# A nanobody against a molybdopterin synthase sulfur carrier subunit

A leucine on a helix, flanked in sequence by a glycine and a phenylalanine, is the landmark of this binding site. It belongs to the target, the sulfur carrier subunit of molybdopterin synthase from Chloroflexota. The binder is a nanobody of 118 residues. Every structure and verdict here comes from computation, and none has been measured.

Target sequence: MPTLFIPIEMRKLTNGAKSIEVAGITLRDAVSELNGLFPGIQDEIFSGTRIRPGLAAVIDGEQTVEGPRAKLKINSEVHFLKPISGGC

Starting nanobody: QVQLQESGGGLVQAGGSLRLSCAASGTISSDDIYGWYRQAPGKEREFVATINGYRRTGYADSVKGRFTISRDNAKNTVYLQMNSLKPEDTAVYYCAVLLISQGNKRYWGQGTQVTVSS

Modelled complex:
Amino acid sequence: MPTLFIPIEMRKLTNGAKSIEVAGITLRDAVSELNGLFPGIQDEIFSGTRIRPGLAAVIDGEQTVEGPRAKLKINSEVHFLKPISGGC
Amino acid sequence: QVQLQESGGGLVQAGGSLRLSCAASGTISSDDIYGWYRQAPGKEREFVATINGYRRTGYADSVKGRFTISRDNAKNTVYLQMNSLKPEDTAVYYCAVLLISQGNKRYWGQGTQVTVSS
């Protein structure tokens, strides 16, 4: 099962969980599953049909260019990261 | 310990309906989250639906509008109503529970076969 790694700022939504195993076969299905488990987290990841601006989805060490349609392997590790844009 | 028992599977013609049930036993809180998953032969296990303690639901895109998850907290039972069934819905359907009250521990049922004939 793919594993979604939860960034610290979202962990209040996941009951403190640092990671959650999912069975979604695309990033969209995985996030929809995650939102069913922890309502509200989908809006922190997606804006409409796209990954939210200022958030990157990194699948198995590579930032996705397919967005929510990106496919996941059976043991994929997905991280949601905020790229450093400068400032503070 | 948590045990999950699915029932209601079977053979149905395309366009038909089935209702799956999953009875849970053991230490389970009304806040814990239930889900339905499925696995077709030669494919990986796939997310179908979830329902949390406030009865908020999530569905995979492939089943939205056709499947409905519900729960009866008095009976510790979760249901999956499957309408407009298609041959591609053929799979073993698994019930799962995520124990939010117990460190997000997850338990799985044994599965029930659903076969949709054309």
């Amino acid at each position: 099962m793919p594993t979604l790694f939860i960034p610290i700022e979202m962990r209040k939504l996941t009951n403190g969980a640092k990671s959650i195993e999912v069975a979604g076969i695309t990033l969209r299905d995985a996030v929809s599953e995650l939102n069913g488990l922890f309502p509200g987290i989908q809006d922190e990841i997606f804006s409409g049909t796209r990954i939210r601006p200022g958030l990157a989805a990194v699948i198995d060490g590579e930032q996705t260019v397919e967005g929510p349609r990106a496919k996941l392997k059976i043991n994929s590790e997905v991280h949601f990261l905020k790229p450093i844009s400068g400032g503070c | 310990q948590v045990q999950l028992q699915e029932s209601g599977g079977g053979l149905v013609q395309a366009g038909g309906s089935l209702r799956l049930s999953c009875a849970a036993s053991g230490t389970i809180s009304s806040d814990d989250i239930y889900g339905w998953y499925r696995q077709a032969p030669g494919k990986e296990r796939e997310f179908v639906a979830t329902i949390n303690g406030y009865r908020r639901t999530g569905y995979a895109d492939s089943v939205k509008g056709r499947f409905t998850i519900s729960r009866d907290n008095a009976k510790n039972t979760v249901y999956l109503q499957m309408n407009s069934l298609k041959p591609e819905d053929t799979a073993v359907y698994y019930c799962a529970v995520l124990l939010i009250s117990q460190g997000n521990k997850r338990y799985w049922g044994q599965g029930t076969q659903v076969t949709v004939s054309s």

Residues are numbered sequentially along each chain, not by an antibody scheme. The landmark is target L37. At the outset, the nanobody's framework residues Y37 and F47 lie against target A23 and E33, while its binding loops, CDR1 to CDR3, reach toward target N15, E21 and G36 through F38. All mutations are in the nanobody, and each design is compared with the template, meaning the best design so far.

## CDR3 and the target's strand

What happens when I100F and R106L are made together? In CDR3, I100 rests on target F38 and hydrogen-bonds through its backbone to target N15, while R106 bonds to the backbone of target E21. The predicted effect is strongly negative, and the nanobody can no longer be placed with confidence. Leucine's side chain cannot donate a hydrogen bond, and phenylalanine may be too bulky at 100, so either could be responsible.

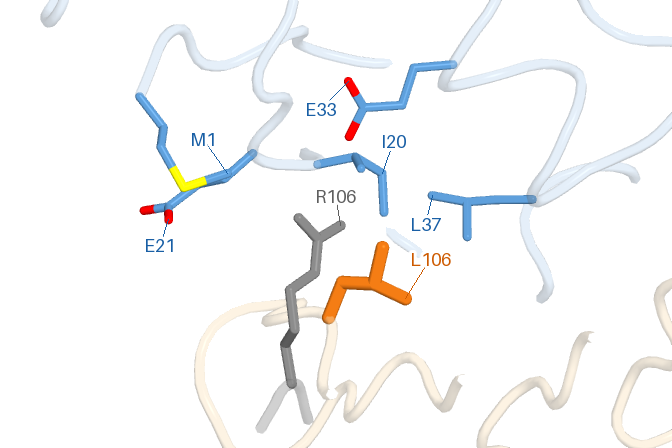
R106L near target I20, E21 and E33, with the old side chain in gray, the new one in orange and target residues in blue. Here and below, any dashes link polar atoms that lie close in one sampled model; some don't hold up in repeat predictions, and the text doesn't count them.

How does R56Y fare alongside R106T? R56, in CDR2, has no lasting contact with the target, whereas R106 holds the E21 backbone. This pair is expected to hurt, and its binding position is uncertain. Threonine is polar but probably too short to reach as arginine does, though the tyrosine may contribute to the loss.

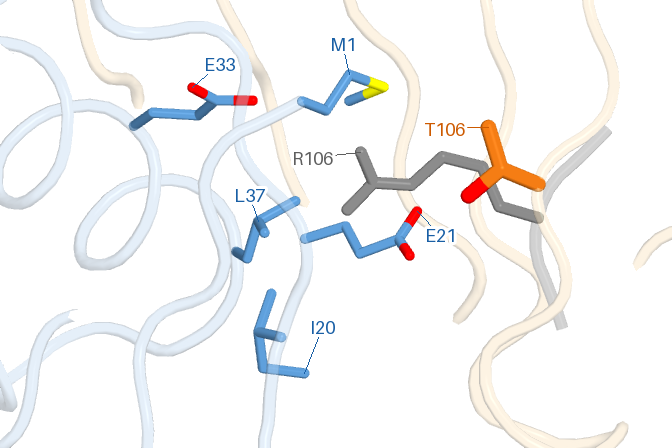
R106T, with target M1, I20, E21, E33 and L37.

## CDR2 and the target's helix

Does the methyl group added by G58A matter? G58 only grazes target G36. The predicted effect is positive, and A58 enters the template. The alanine lightly meets target S32 and G36, and over in CDR3, N104 now leans on target F38. Such faint local contact explains little, but alanine may steady CDR2 by restricting a flexible backbone.

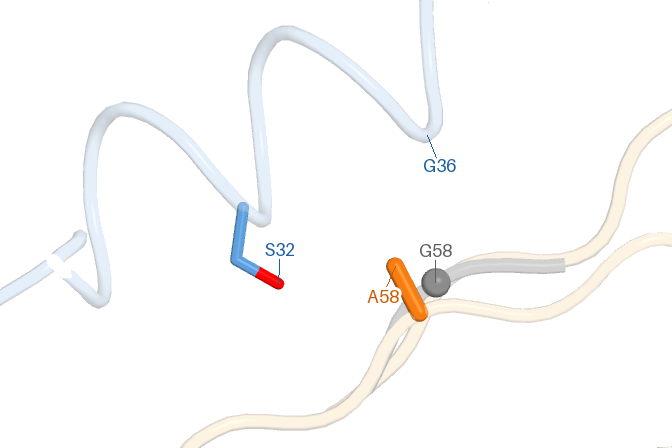
G58A beside target S32 and G36.

What about T50S with N52F? T50 brushes target G36 and L37, and N52 brushes target G36 and P39. The pair is expected to hurt badly, leaving no dependable model of the complex. Serine gives up a methyl group near L37, while phenylalanine brings a rigid ring up to the helix. Lost packing and crowding are both plausible causes.

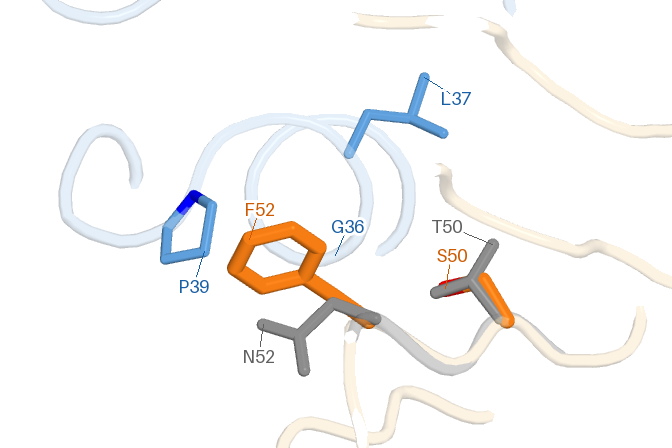
T50S and N52F laid onto the earlier design's pose, near target G36, L37 and P39.

## The loops around target L37 and F38

What follows from combining A58S and N104D? A58 sits lightly against target S32 and G36. N104 hydrogen-bonds to the target's T14 backbone and N15, and nestles against N15 and F38. Here the predicted effect is sharply negative, with no reliable placement. Aspartate keeps asparagine's shape but trades a hydrogen-bond donor for a negative charge, probably a poor match for a backbone carbonyl. The serine's share is unknown.

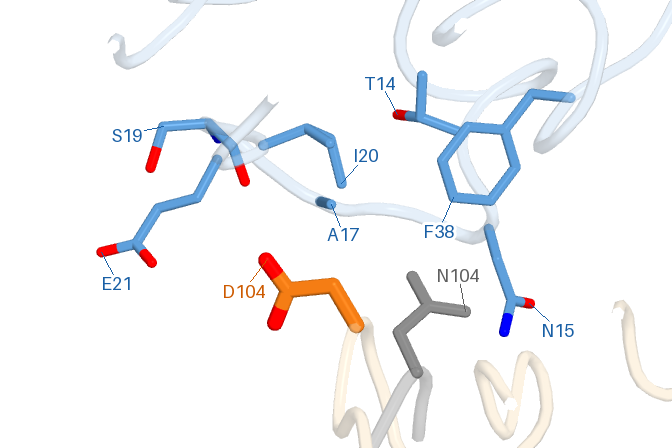
N104D laid onto the earlier design's pose, near target T14, N15 and F38.

Where do I33D and R106Y lead? I33, in CDR1, lies against target L37, and R106 bonds to the target's E21 backbone. They are expected to hurt a great deal, and the model settles on no convincing arrangement. A charge beside a leucine is likely to be costly, and tyrosine may not reproduce arginine's bond.

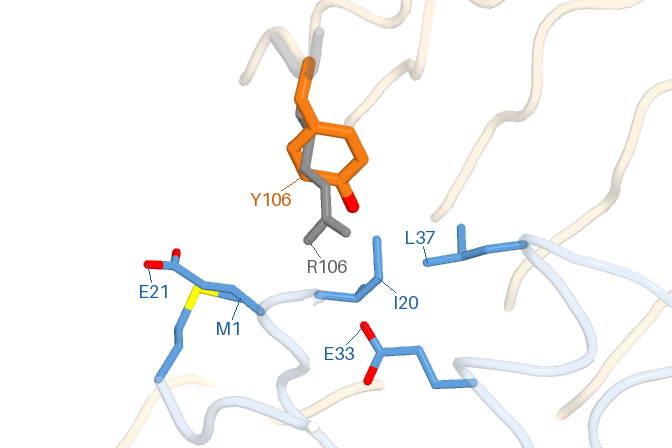
R106Y laid onto the earlier design's pose, near target I20, E21 and L37.

Does N52R alone make a difference? N52 makes only glancing contact with target G36 and P39. The predicted effect is neutral, so the template stays. R52 bonds to the target's L37 backbone and lies along P39, which the nanobody's R56 now also meets. Meanwhile L98 in CDR3 loses target F38, so gains and losses may cancel.

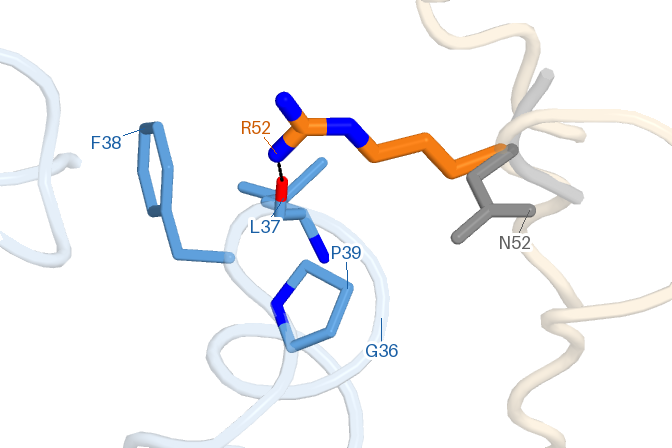
N52R, with target G36, L37, F38 and P39.

And I33F together with R56M? I33 covers target L37, while R56 has no consistent partner. The predicted effect is heavily negative, and the pose becomes unreliable. Both new side chains are hydrophobic, so that property alone is not enough. The ring may not fit the space beside L37, although the methionine cannot be cleared of blame.

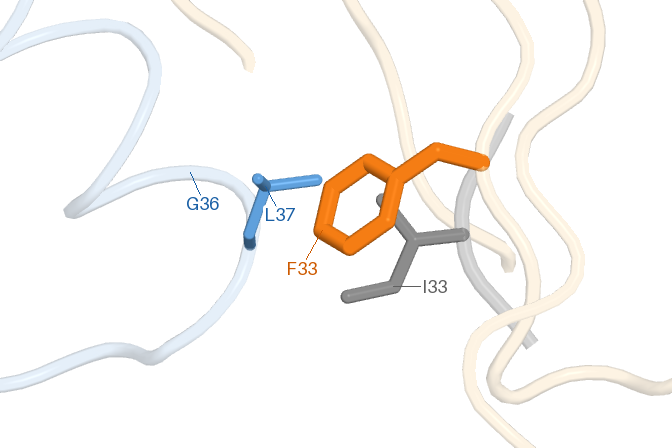
I33F beside target G36 and L37.

What do R56V and N104S do? R56 is largely free of the target, whereas N104 bonds to target T14 and N15 and rests on F38. This design is expected to hurt binding. V56 gains contact with target P39, but S104 merely skims target I20 and F38. The nanobody's L98 also loses F38, and I100 loses its bond to N15. Serine seems too short to keep CDR3 seated, though it is not tested alone.

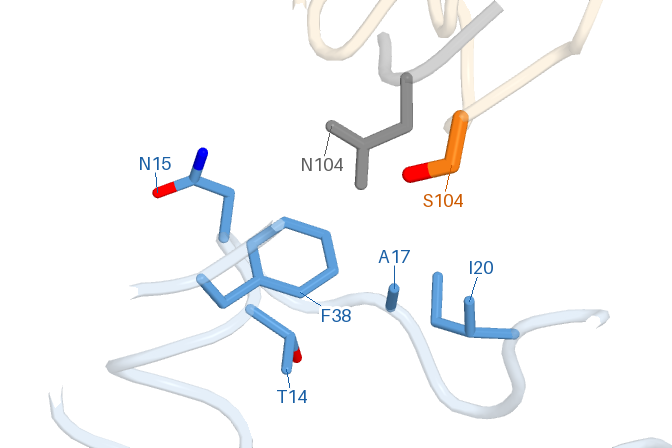
N104S among target T14, N15, A17, I20 and F38.

How does the interface respond to L98M and I100L? L98 touches target L37 and F38, and I100 touches F38 while its backbone bonds to target N15. The pair is expected to help, and both mutations join A58 in the template. M98 keeps both hydrophobic partners, and L100 keeps the backbone bond but leaves F38. No new contact explains the gain. Side chains without a branch next to the backbone may let the loop settle more comfortably, but neither mutation can be credited separately.

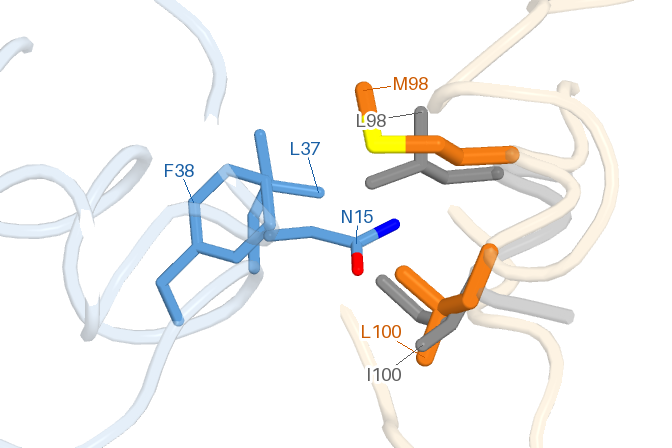
L98M and I100L, with target N15, L37 and F38.

What is the effect of I33S on its own? I33 still lies against target L37. The predicted effect is negative. S33 hardly reaches the leucine, and new contacts elsewhere, from F47, T50 and R56 to target D29, L37 and P39 respectively, do not compensate. Together with the aspartate and phenylalanine designs, this suggests that position 33 needs a medium-sized aliphatic side chain.

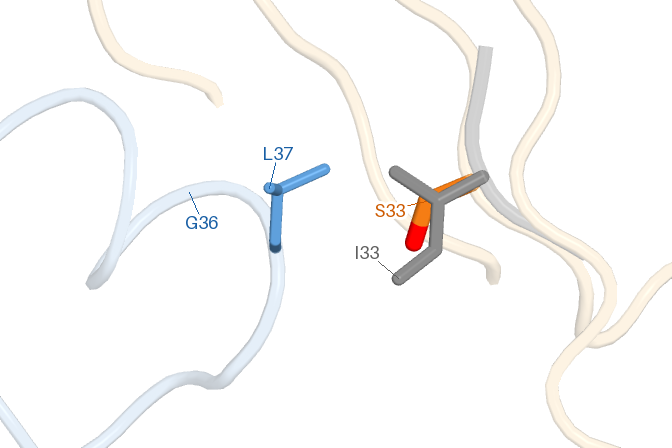
I33S next to target G36 and L37.

## CDR3 along target N15 and E21

What comes of L100M with N104Q? The L100 backbone bonds to target N15, and N104 bonds to target T14 and N15 while touching F38. These mutations are expected to hurt. Both new residues lie on F38, but their hydrogen bonds are gone, even as the nanobody's F47 and Y59 gain contacts with target D29 and S32. Glutamine's extra carbon may carry the amide past its partners.

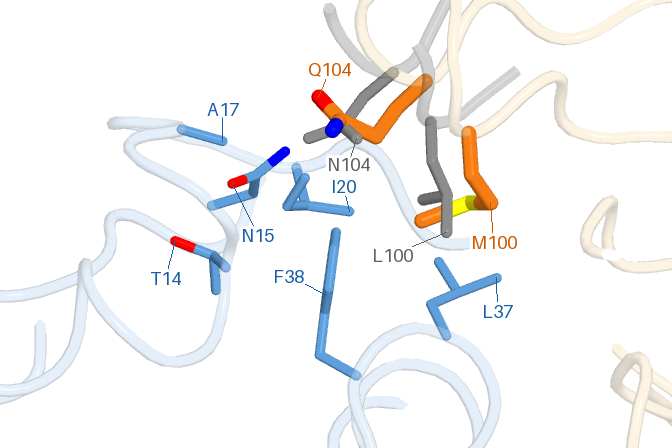
L100M and N104Q near target T14, N15, L37 and F38.

How do M98I and L100N compare with the template? M98 spans target L37 and F38, and L100 holds target N15 through its backbone. Their predicted effect is negative. I98 retains only L37, and N100 has no stable contact. N104 loses its bonds to target T14 and N15, and framework W108 leaves target M1, while F47 and Y59 gain contacts along the helix. The spread of losses suggests that CDR3 shifts as a whole.

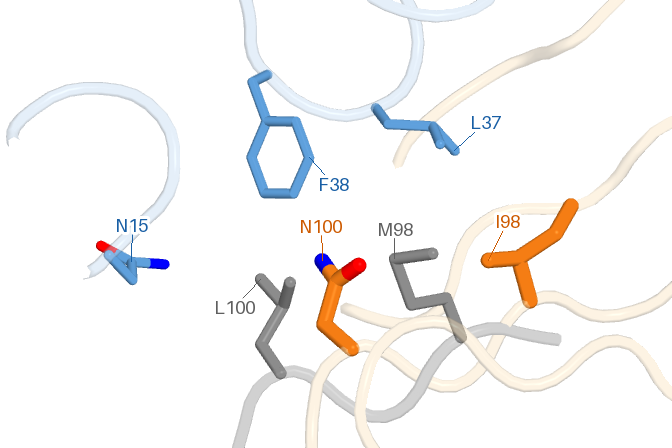
M98I and L100N, with target N15, L37 and F38.

What if the only mutation is R106Q? R106 donates a hydrogen bond to the target's E21 backbone. The change is expected to hurt. Q106 finds no regular partner, although Y59 gains a backbone bond to target S32. This design isolates position 106, and it suggests that arginine's reach or charge matters, consistent with the earlier leucine, threonine and tyrosine designs.

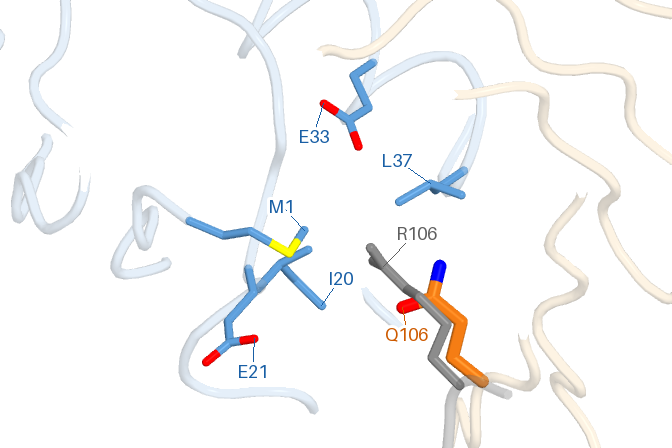
R106Q near target M1, I20, E21, E33 and L37.

## CDR2 from target S32 to P39

How does A58P play out? A58 makes light contact with target S32 and G36. The predicted effect is markedly negative. Yet P58 presses more fully against both residues, and R56 settles on target P39, so the contacts do not explain the result. Proline lacks a backbone NH and restricts backbone angles far more than alanine, which may distort CDR2.

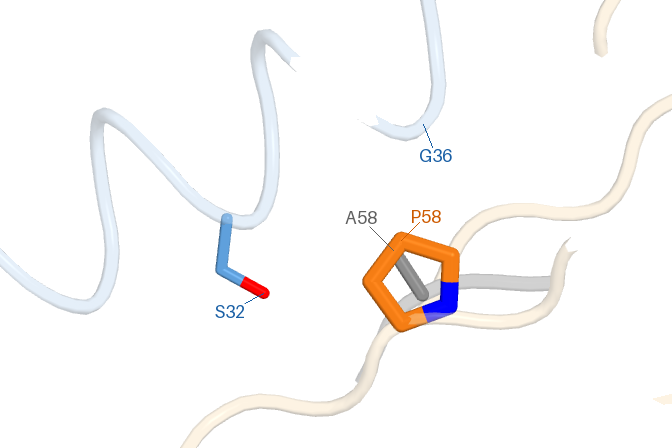
A58P against target S32 and G36.

What happens when N52R is paired with R56H? N52 skims target G36 and P39, and R56 now just reaches P39. This combination is expected to help, and both mutations are carried into the template. R52 again bonds to the target's L37 backbone and lies along P39. H56 bonds to the target's N35 backbone and rests on G36 and P39. Carbonyls at a helix end often lack partners, which would suit these donors. Since N52R was neutral on an earlier template, the histidine or the pairing may be what counts, but R56H is never tested alone.

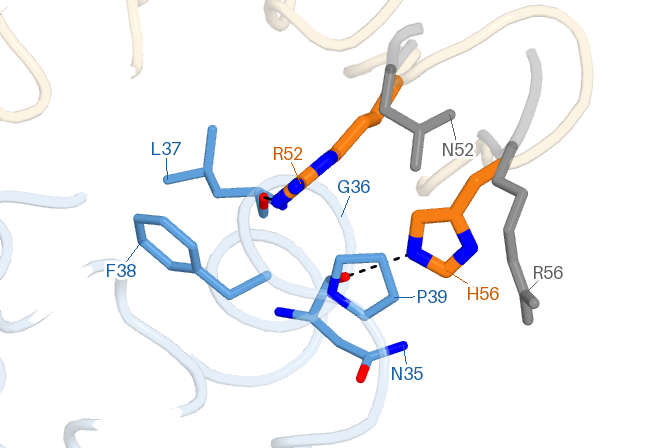
N52R and R56H, with target N35, G36, L37, F38 and P39.

## Position 100 and target N15

Does the side chain matter in L100T? L100 engages target N15 through a backbone hydrogen bond. The predicted effect is negative. T100 loses that bond and only brushes N15. Leucine and isoleucine both support the bond, whereas designs with threonine, asparagine or methionine lack it, so a branched hydrophobic side chain may hold this backbone in position.

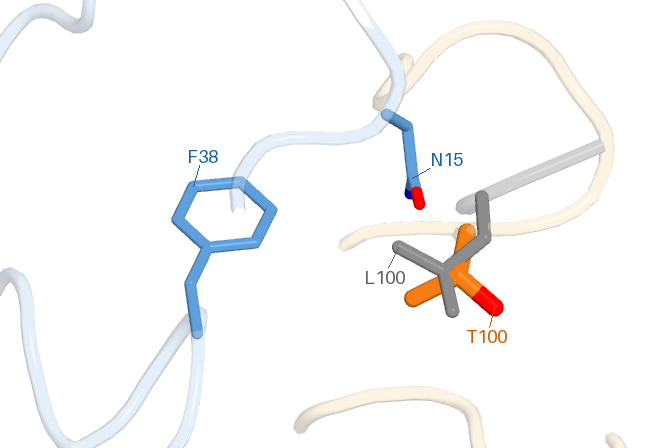
L100T near target N15 and F38.

## The whole interface

The best design carries N52R, R56H, G58A, L98M and I100L. It is predicted to bind far better than the starting nanobody, and its modelled interface is confident.

Final nanobody: QVQLQESGGGLVQAGGSLRLSCAASGTISSDDIYGWYRQAPGKEREFVATIRGYRHTAYADSVKGRFTISRDNAKNTVYLQMNSLKPEDTAVYYCAVMLLSQGNKRYWGQGTQVTVSS

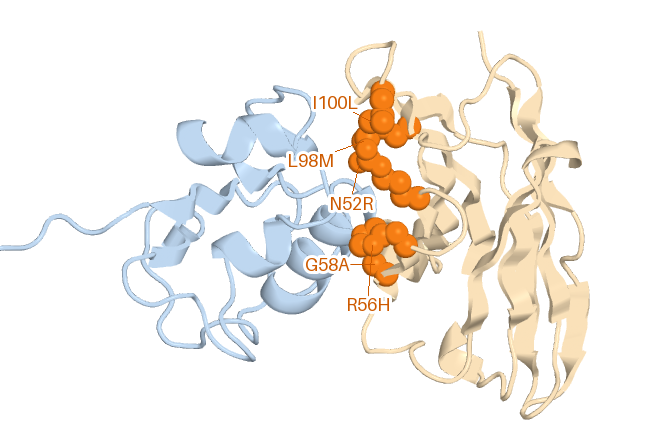
The final complex, with the target in pale blue, the nanobody in pale orange and side chains that differ from the start as orange spheres.

The predictions favor aliphatic cover for target L37, supplied by the nanobody's I33 and M98, surrounded by hydrogen-bond donors that reach the target's backbone. In CDR2, R52 and H56 together serve the target's L37 and N35 backbone and cover P39, with a small alanine at 58. In CDR3, the favored residues are leucine at 100, whose backbone meets target N15, asparagine at 104 for target T14, N15 and F38, and arginine at 106 for target E21.

The framework also carries the modelled interface, although no design varies it. Y37 and F47 hold target A23 and E33, W108 meets target M1, and E44 and E46 meet target I74 and I25. D61 forms a salt bridge with target R28, despite the like charge of target D29 nearby.

The predictions argue against serine at 33, proline at 58, threonine at 100 and glutamine at 106. Evidence from paired mutations also counts against aromatic rings at 33, 52 and 100, a negative charge at 33, and replacing N104. On this target, they favor keeping the hydrogen bonds of CDR3 over trading them for extra surface contact.